Mutations in a nanobody against 7,8-dihydroneopterin aldolase

The nanobody covered a mostly helical surface of 7,8-dihydroneopterin aldolase, where exposed leucines lay among charged and polar side chains. All structures and binding outcomes here were predicted by a model, and none was measured in an assay.

Target: MTANDAIHVRGLRLWAHVGVLEQERRDGQWFSLDISLWTDLSSAAAADDLAGSMDYSLAIRSLQALAREIRCLTIEHFSDRVLDRLEQLYGAVPMRLTLSKCAAPVPGFDGVVAVERARHGAP

Starting nanobody: QVQLQESGGGLVEAGGSLRLSCLGSGLTSNPDLRGWFRQAPGKEREFVASIKRKRGHTNYADSVKGRFTISRDNAKNTVYLQMSSLKPEDTAVYYCAGLDEDFDFVWGQGTQVTVSS

Both chains are numbered sequentially, without an antibody numbering scheme. Mutations always refer to the binder, and the parent is the best design at that point.

At the start, binder L33, L99 and F105 gathered around target L89, while framework residues F37 and W107 lay against target Q88. In CDR3, F103 rested on target L58, R61 and S62, and D104 sat near the like-charged target E69. In CDR2, K52 formed a salt bridge with target D55.

The first variant, L99W/D102G/F105L, likely bound far more loosely than the parent. Binder L99 had touched target L89, F105 had covered target R85, Q88 and L89, and D102 had only grazed the surface. The variant had no reliable pose, so its contacts were unknown. Enlarging one hydrophobic side chain while shrinking another may have spoiled the fit around target L89.

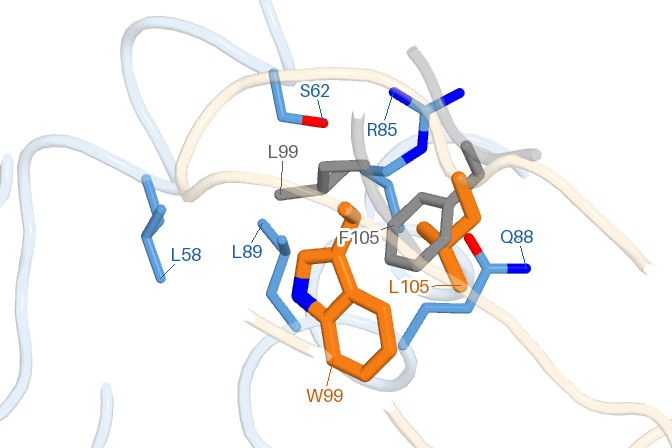
F105L and L99W laid onto the parent's pose near target R85, Q88 and L89, with old side chains gray, new ones orange and target residues blue. Here and below, any dashes link polar atoms that lie close in one sampled model; the text counts only contacts that most of the models share.

The model suggested that N59A/L99I/F103L/D104N left affinity much lower, and it could not place the binder with confidence. Alanine could not keep the side-chain hydrogen bonding available to binder N59, which had bonded to the backbone of target Y90. Leucine also offered less surface than F103 to target L58, R61 and S62. Either might have contributed.

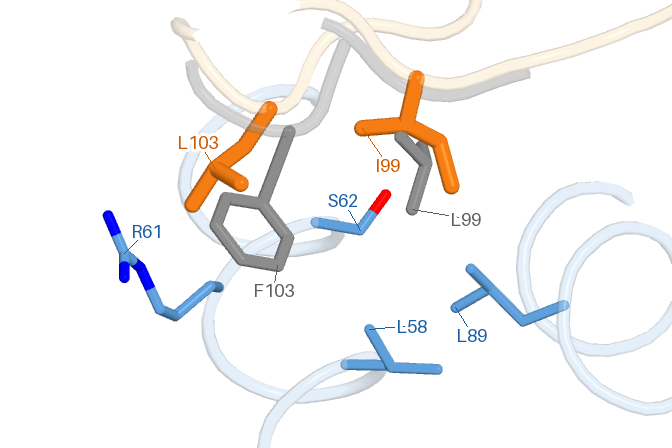
F103L and L99I laid onto the parent's pose beside target L58, R61, S62 and L89.

L33I/L99I/D104E appeared to compromise predicted binding, with no dependable pose. Both binder leucines had rested on target L89, and isoleucine, which branches closer to the backbone, may have fitted there less well. Glutamate retained the negative charge that had faced target E69.

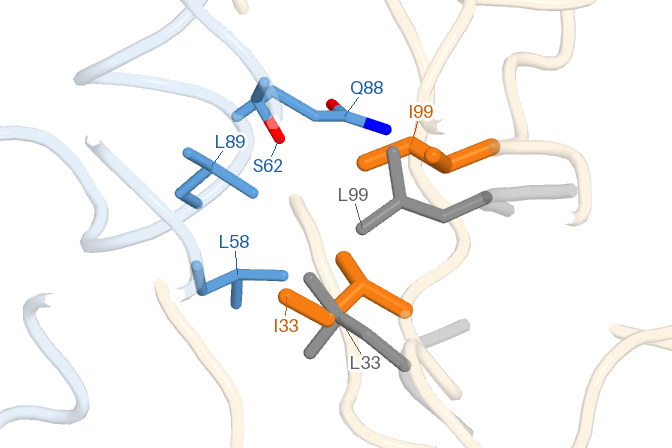
L99I and L33I with target L58, S62, Q88 and L89.

K54A/F103Y/D104N brought a large predicted loss of affinity. Binder K54 had made no steady contact, tyrosine kept the ring that lay on target L58, R61 and S62, and asparagine removed a charge near target E69. No convincing pose emerged, and the old contacts did not explain the loss.

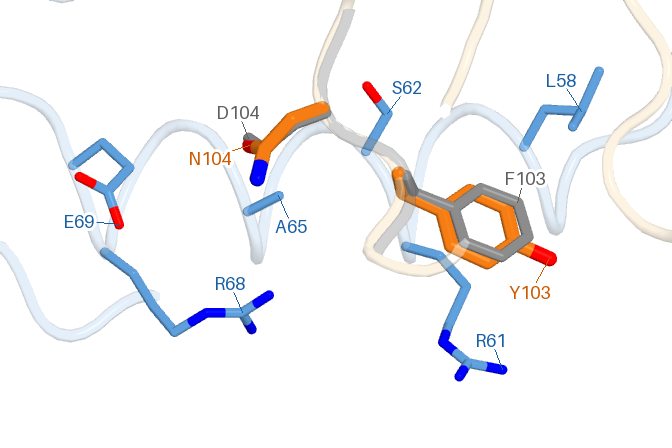
F103Y and D104N near target L58, R61, S62 and E69.

P31S/L33G/F103M/F105L was also likely a far looser binder, without a settled pose. Binder P31 had merely brushed target L58, but the other mutations removed the side chain at 33 and both CDR3 phenyl rings. Together they probably stripped too much hydrophobic cover from target L58 and L89.

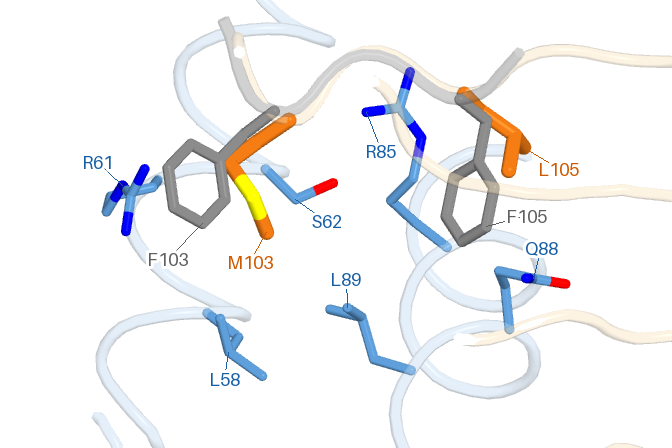
F103M and F105L with target L58, R61, S62, R85, Q88 and L89.

The model suggested that D100G/F103Y/D104N raised affinity, and this variant became the parent. Binder Y103 kept the packing of phenylalanine and its backbone hydrogen bond to target S62, adding another to target R85. N104 hydrogen-bonded to target E69, replacing a likely repulsion with an attraction.

Yet the same pair had fared badly alongside K54A, so it could not take the credit alone. Position 100 made no steady contact before or after. Glycine may have let CDR3 settle differently, or losing K54 may have been costly, but the contacts could not distinguish these explanations.

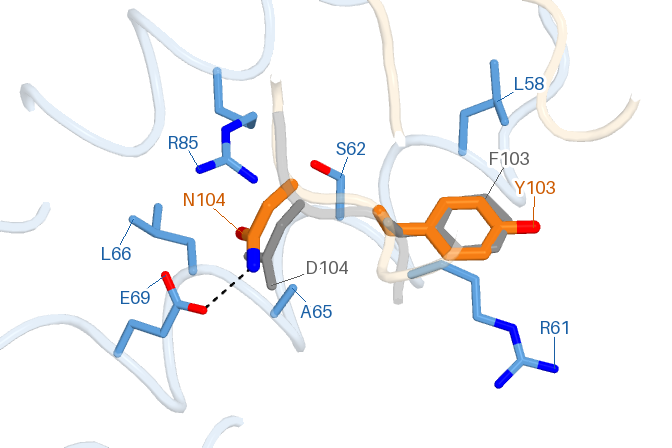
F103Y and D104N among target L58, R61, S62, E69 and R85.

L33W/K52L/H57G/E101N appeared to boost predicted binding, and all four mutations were carried forward. Where binder L33 had packed on target L89, the larger W33 spanned target L58 and L89 and hydrogen-bonded to the L89 backbone. Tryptophan suits such a site because it combines a broad nonpolar face with a hydrogen-bond donor. L52, like the lysine in the parent, made only glancing contacts, G57 gave up most of the histidine's contact with target A51, and position 101 had no steady partner.

Neighbours shifted too. Binder R55 left target D49 and A51 to lie against L50 and D55, F47 gained target Y90, and Y103 lost target L58. W33 was a plausible source of the gain, though it was not tested alone.

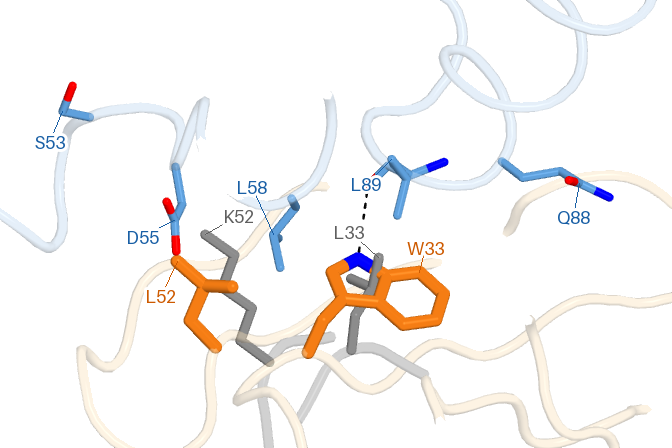
L33W and K52L with target S53, D55, L58, Q88 and L89.

S29L/P31F/K54R gave a large predicted drop in affinity. None of these binder positions touched the target steadily before or after, so contacts offered no explanation. Replacing a proline and adding two hydrophobic side chains might have reshaped CDR1, which carried W33.

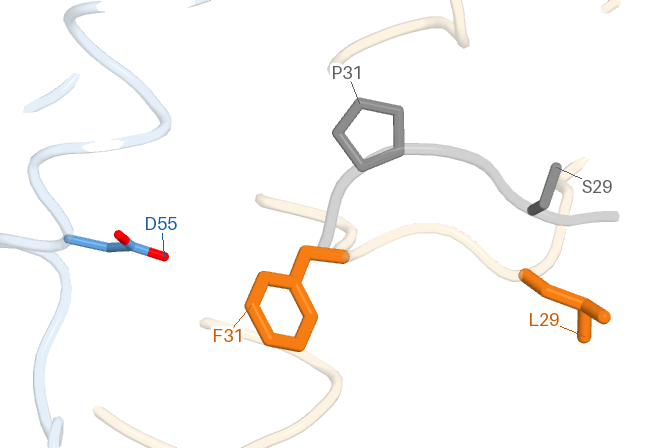
P31F and S29L with target D55.

N59F/L99Y/Y103W/F105D likely bound far less tightly than the parent and had no trustworthy pose. Binder N59 had by now only a light contact with target Y90. The variant enlarged the side chains facing target L89 and R61/S62, and put a carboxylate where F105 had covered target R85, Q88 and L89. Crowding and the cost of burying a charge were both possible causes.

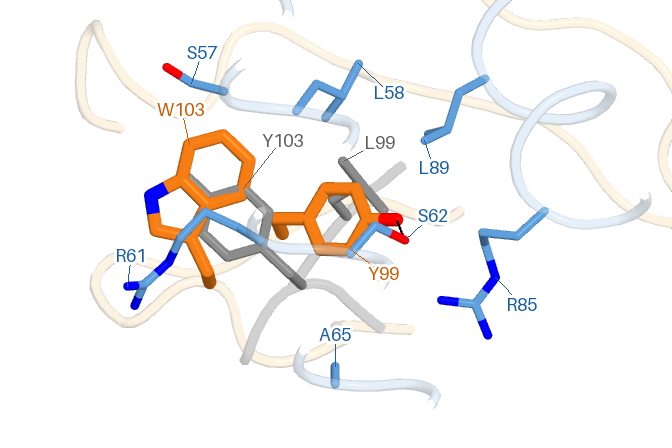
Y103W and L99Y near target L58, R61, S62, R85 and L89.

According to the model, W33L/L52Y/D102W left affinity much lower, with the binder's placement unresolved. Leucine at 33 lacked the indole that had bonded to the backbone of target L89, and tyrosine added bulk near target D55 and L58. Removing binder D102's charge near target E69 did not rescue the combination.

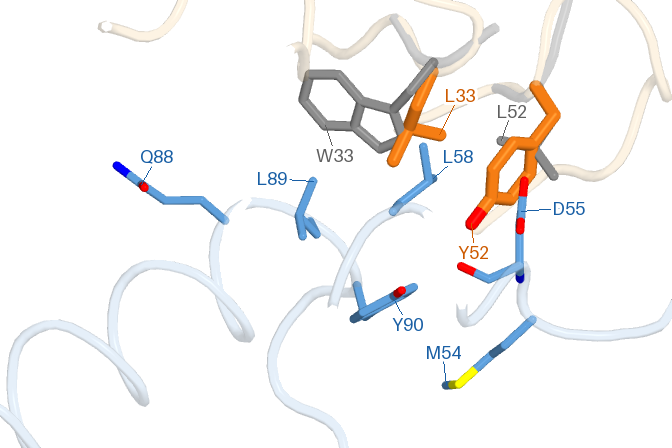
L52Y and W33L laid onto the parent's pose near target D55, L58 and L89.

D102K/Y103F/N104A/F105W appeared to weaken predicted binding severely, and no firm pose was found. Lysine might have complemented target E69, but alanine gave up binder N104's hydrogen bond to it. Tryptophan may also have been too large for the space F105 occupied against target R85, Q88 and L89.

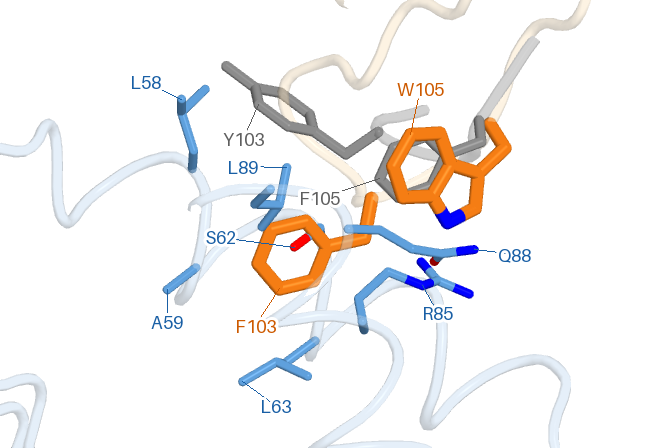
Y103F and F105W laid onto the parent's pose near target L58, S62, R85, Q88 and L89.

W33L/L52Q/K54S/G57H produced a predicted loss of affinity. Binder L33 still reached target L58 and L89 but lost the backbone hydrogen bond. Meanwhile Q52 bonded to target D55, H57 to the backbone of target A51, and the Y103 backbone to target R85, while position 54 remained without a steady contact. The new polar contacts did not compensate, which was consistent with W33 mattering more than bonds at the edge of the site.

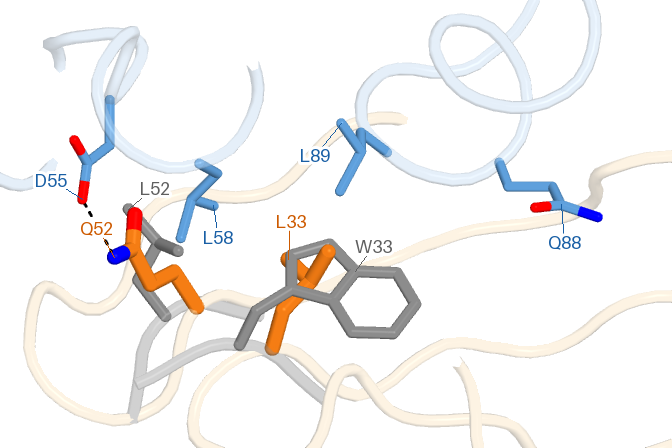
W33L and L52Q with target D55, L58, Q88 and L89.

R55Q/G57R/N59Q was likely looser than the parent. Binder R55 had packed on target L50 and D55 and formed a salt bridge with the latter, whereas Q55 only rested on target A51. R57 gained hydrogen bonds to target T39 and the G52 backbone, and Q59 packed on target Y90. These additions apparently did not repay the lost salt bridge and packing.

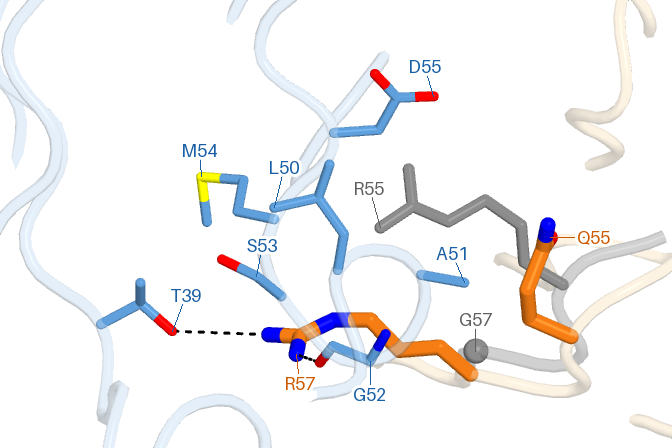
G57R and R55Q near target T39, L50, A51, G52 and D55.

The model put the affinity of S50F/L52Y/N104P/F105W far below the parent's and gave no credible pose. Binder S50 and L52 had only skimmed the target, at L89 and at D55 and L58 respectively, but that need not have meant room for aromatic rings. Proline removed the hydrogen bond to target E69 and constrained the backbone beside an enlarged residue 105.

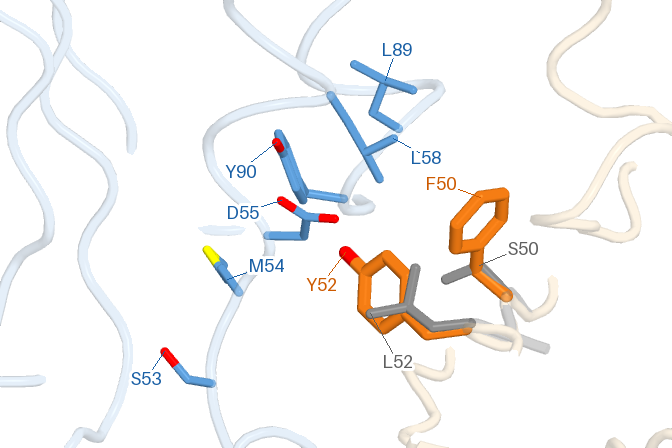
L52Y and S50F laid onto the parent's pose near target D55, L58, L89 and Y90.

W33L/K54G/G57R appeared to compromise predicted binding heavily, leaving the pose uncertain. Binder K54 and G57 had contributed little direct contact, so losing W33's fit on target L58 and L89 was the most visible cost. Moving a glycine within CDR2 could also have altered that loop.

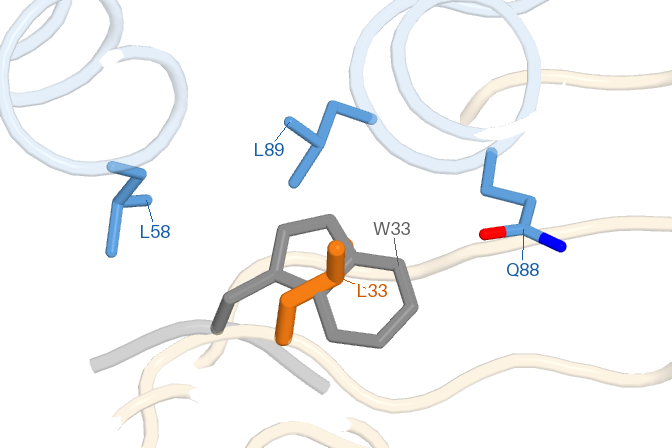
W33L with target L58, Q88 and L89.

L52G/G56D/N59S/N104R led to a large predicted loss, although binder R104 replaced the hydrogen bond to target E69 with a salt bridge and packing. G52 lost its light contacts, D56 grazed target A51, and S59 remained marginal at target Y90. The unmutated binder R55 lost its hold on target L50 and D55, including the salt bridge. The CDR2 changes may have displaced it, masking any benefit from R104.

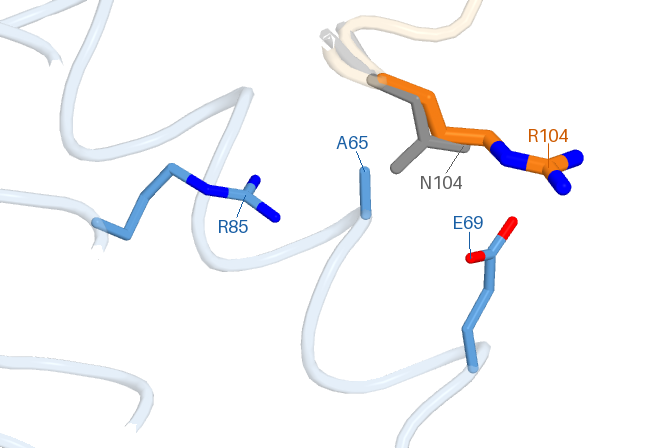
N104R with target A65, E69 and R85.

W33M/G57V/D102I likely bound far more weakly, and the model did not settle on a pose. Methionine could not reproduce the ring or hydrogen bond that binder W33 presented to target L58 and L89. Valine may have strained CDR2 near target A51, and removing the charge near target E69 again failed to rescue a variant.

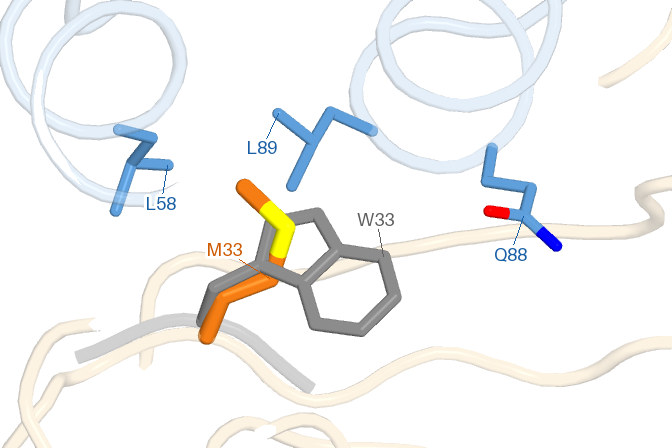
W33M laid onto the parent's pose beside target L58, Q88 and L89.

The model suggested that S50D/R55P/N104Y/F105E left affinity much lower, with no reliable pose. It placed acids at two binder positions that had faced the nonpolar target L89, and removed the side chains bonded to target D55 and E69. Both hydrophobic packing and polar pairing probably suffered.

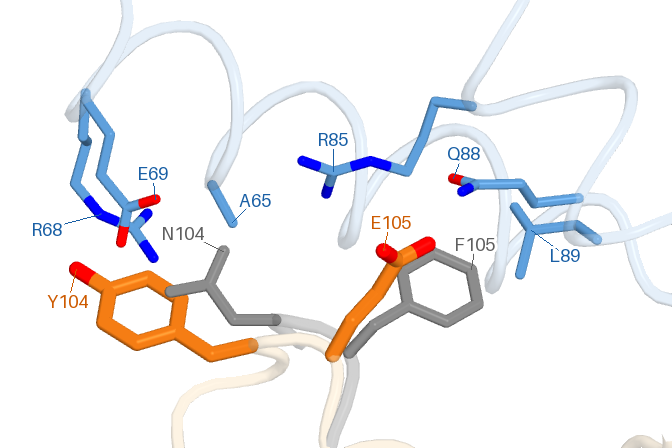
F105E and N104Y laid onto the parent's pose near target E69, R85, Q88 and L89.

The best design overall carried D100G/F103Y/D104N and L33W/K52L/H57G/E101N. It was predicted to bind far better than the starting nanobody, with moderate confidence in the modelled interface.

Final nanobody: QVQLQESGGGLVEAGGSLRLSCLGSGLTSNPDWRGWFRQAPGKEREFVASILRKRGGTNYADSVKGRFTISRDNAKNTVYLQMSSLKPEDTAVYYCAGLGNDYNFVWGQGTQVTVSS

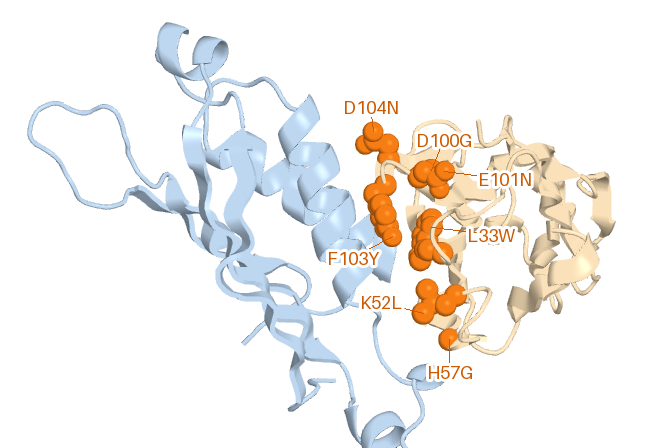
The whole final complex, with the target pale blue, the binder pale orange and side chains that differ from the start as orange spheres.

The predictions favored close hydrophobic cover of target L89 and its neighbours. That meant tryptophan at binder 33, bridging target L58 and L89 with a backbone hydrogen bond, leucine at 99, and phenylalanine at 105 across target R85, Q88 and L89. Framework F37 and F47, never varied, extended the cover to target Q88, Y90 and G91. Around this core, the favored design had tyrosine at binder 103 on target R61 and S62, a neutral hydrogen-bond donor at 104 for target E69, and arginine at 55 for target L50 and D55.

The predictions disfavored variants that shrank W33, replaced L99 or F105, put acids against target L89, added aromatic bulk at binder 50 or 52, or gave up the salt bridge to target D55. Extra peripheral hydrogen bonds did not offset such losses, and even positions without contacts were not safe to change freely. Because every variant combined several mutations, these preferences were inferences from combinations and did not establish the effect of any single substitution.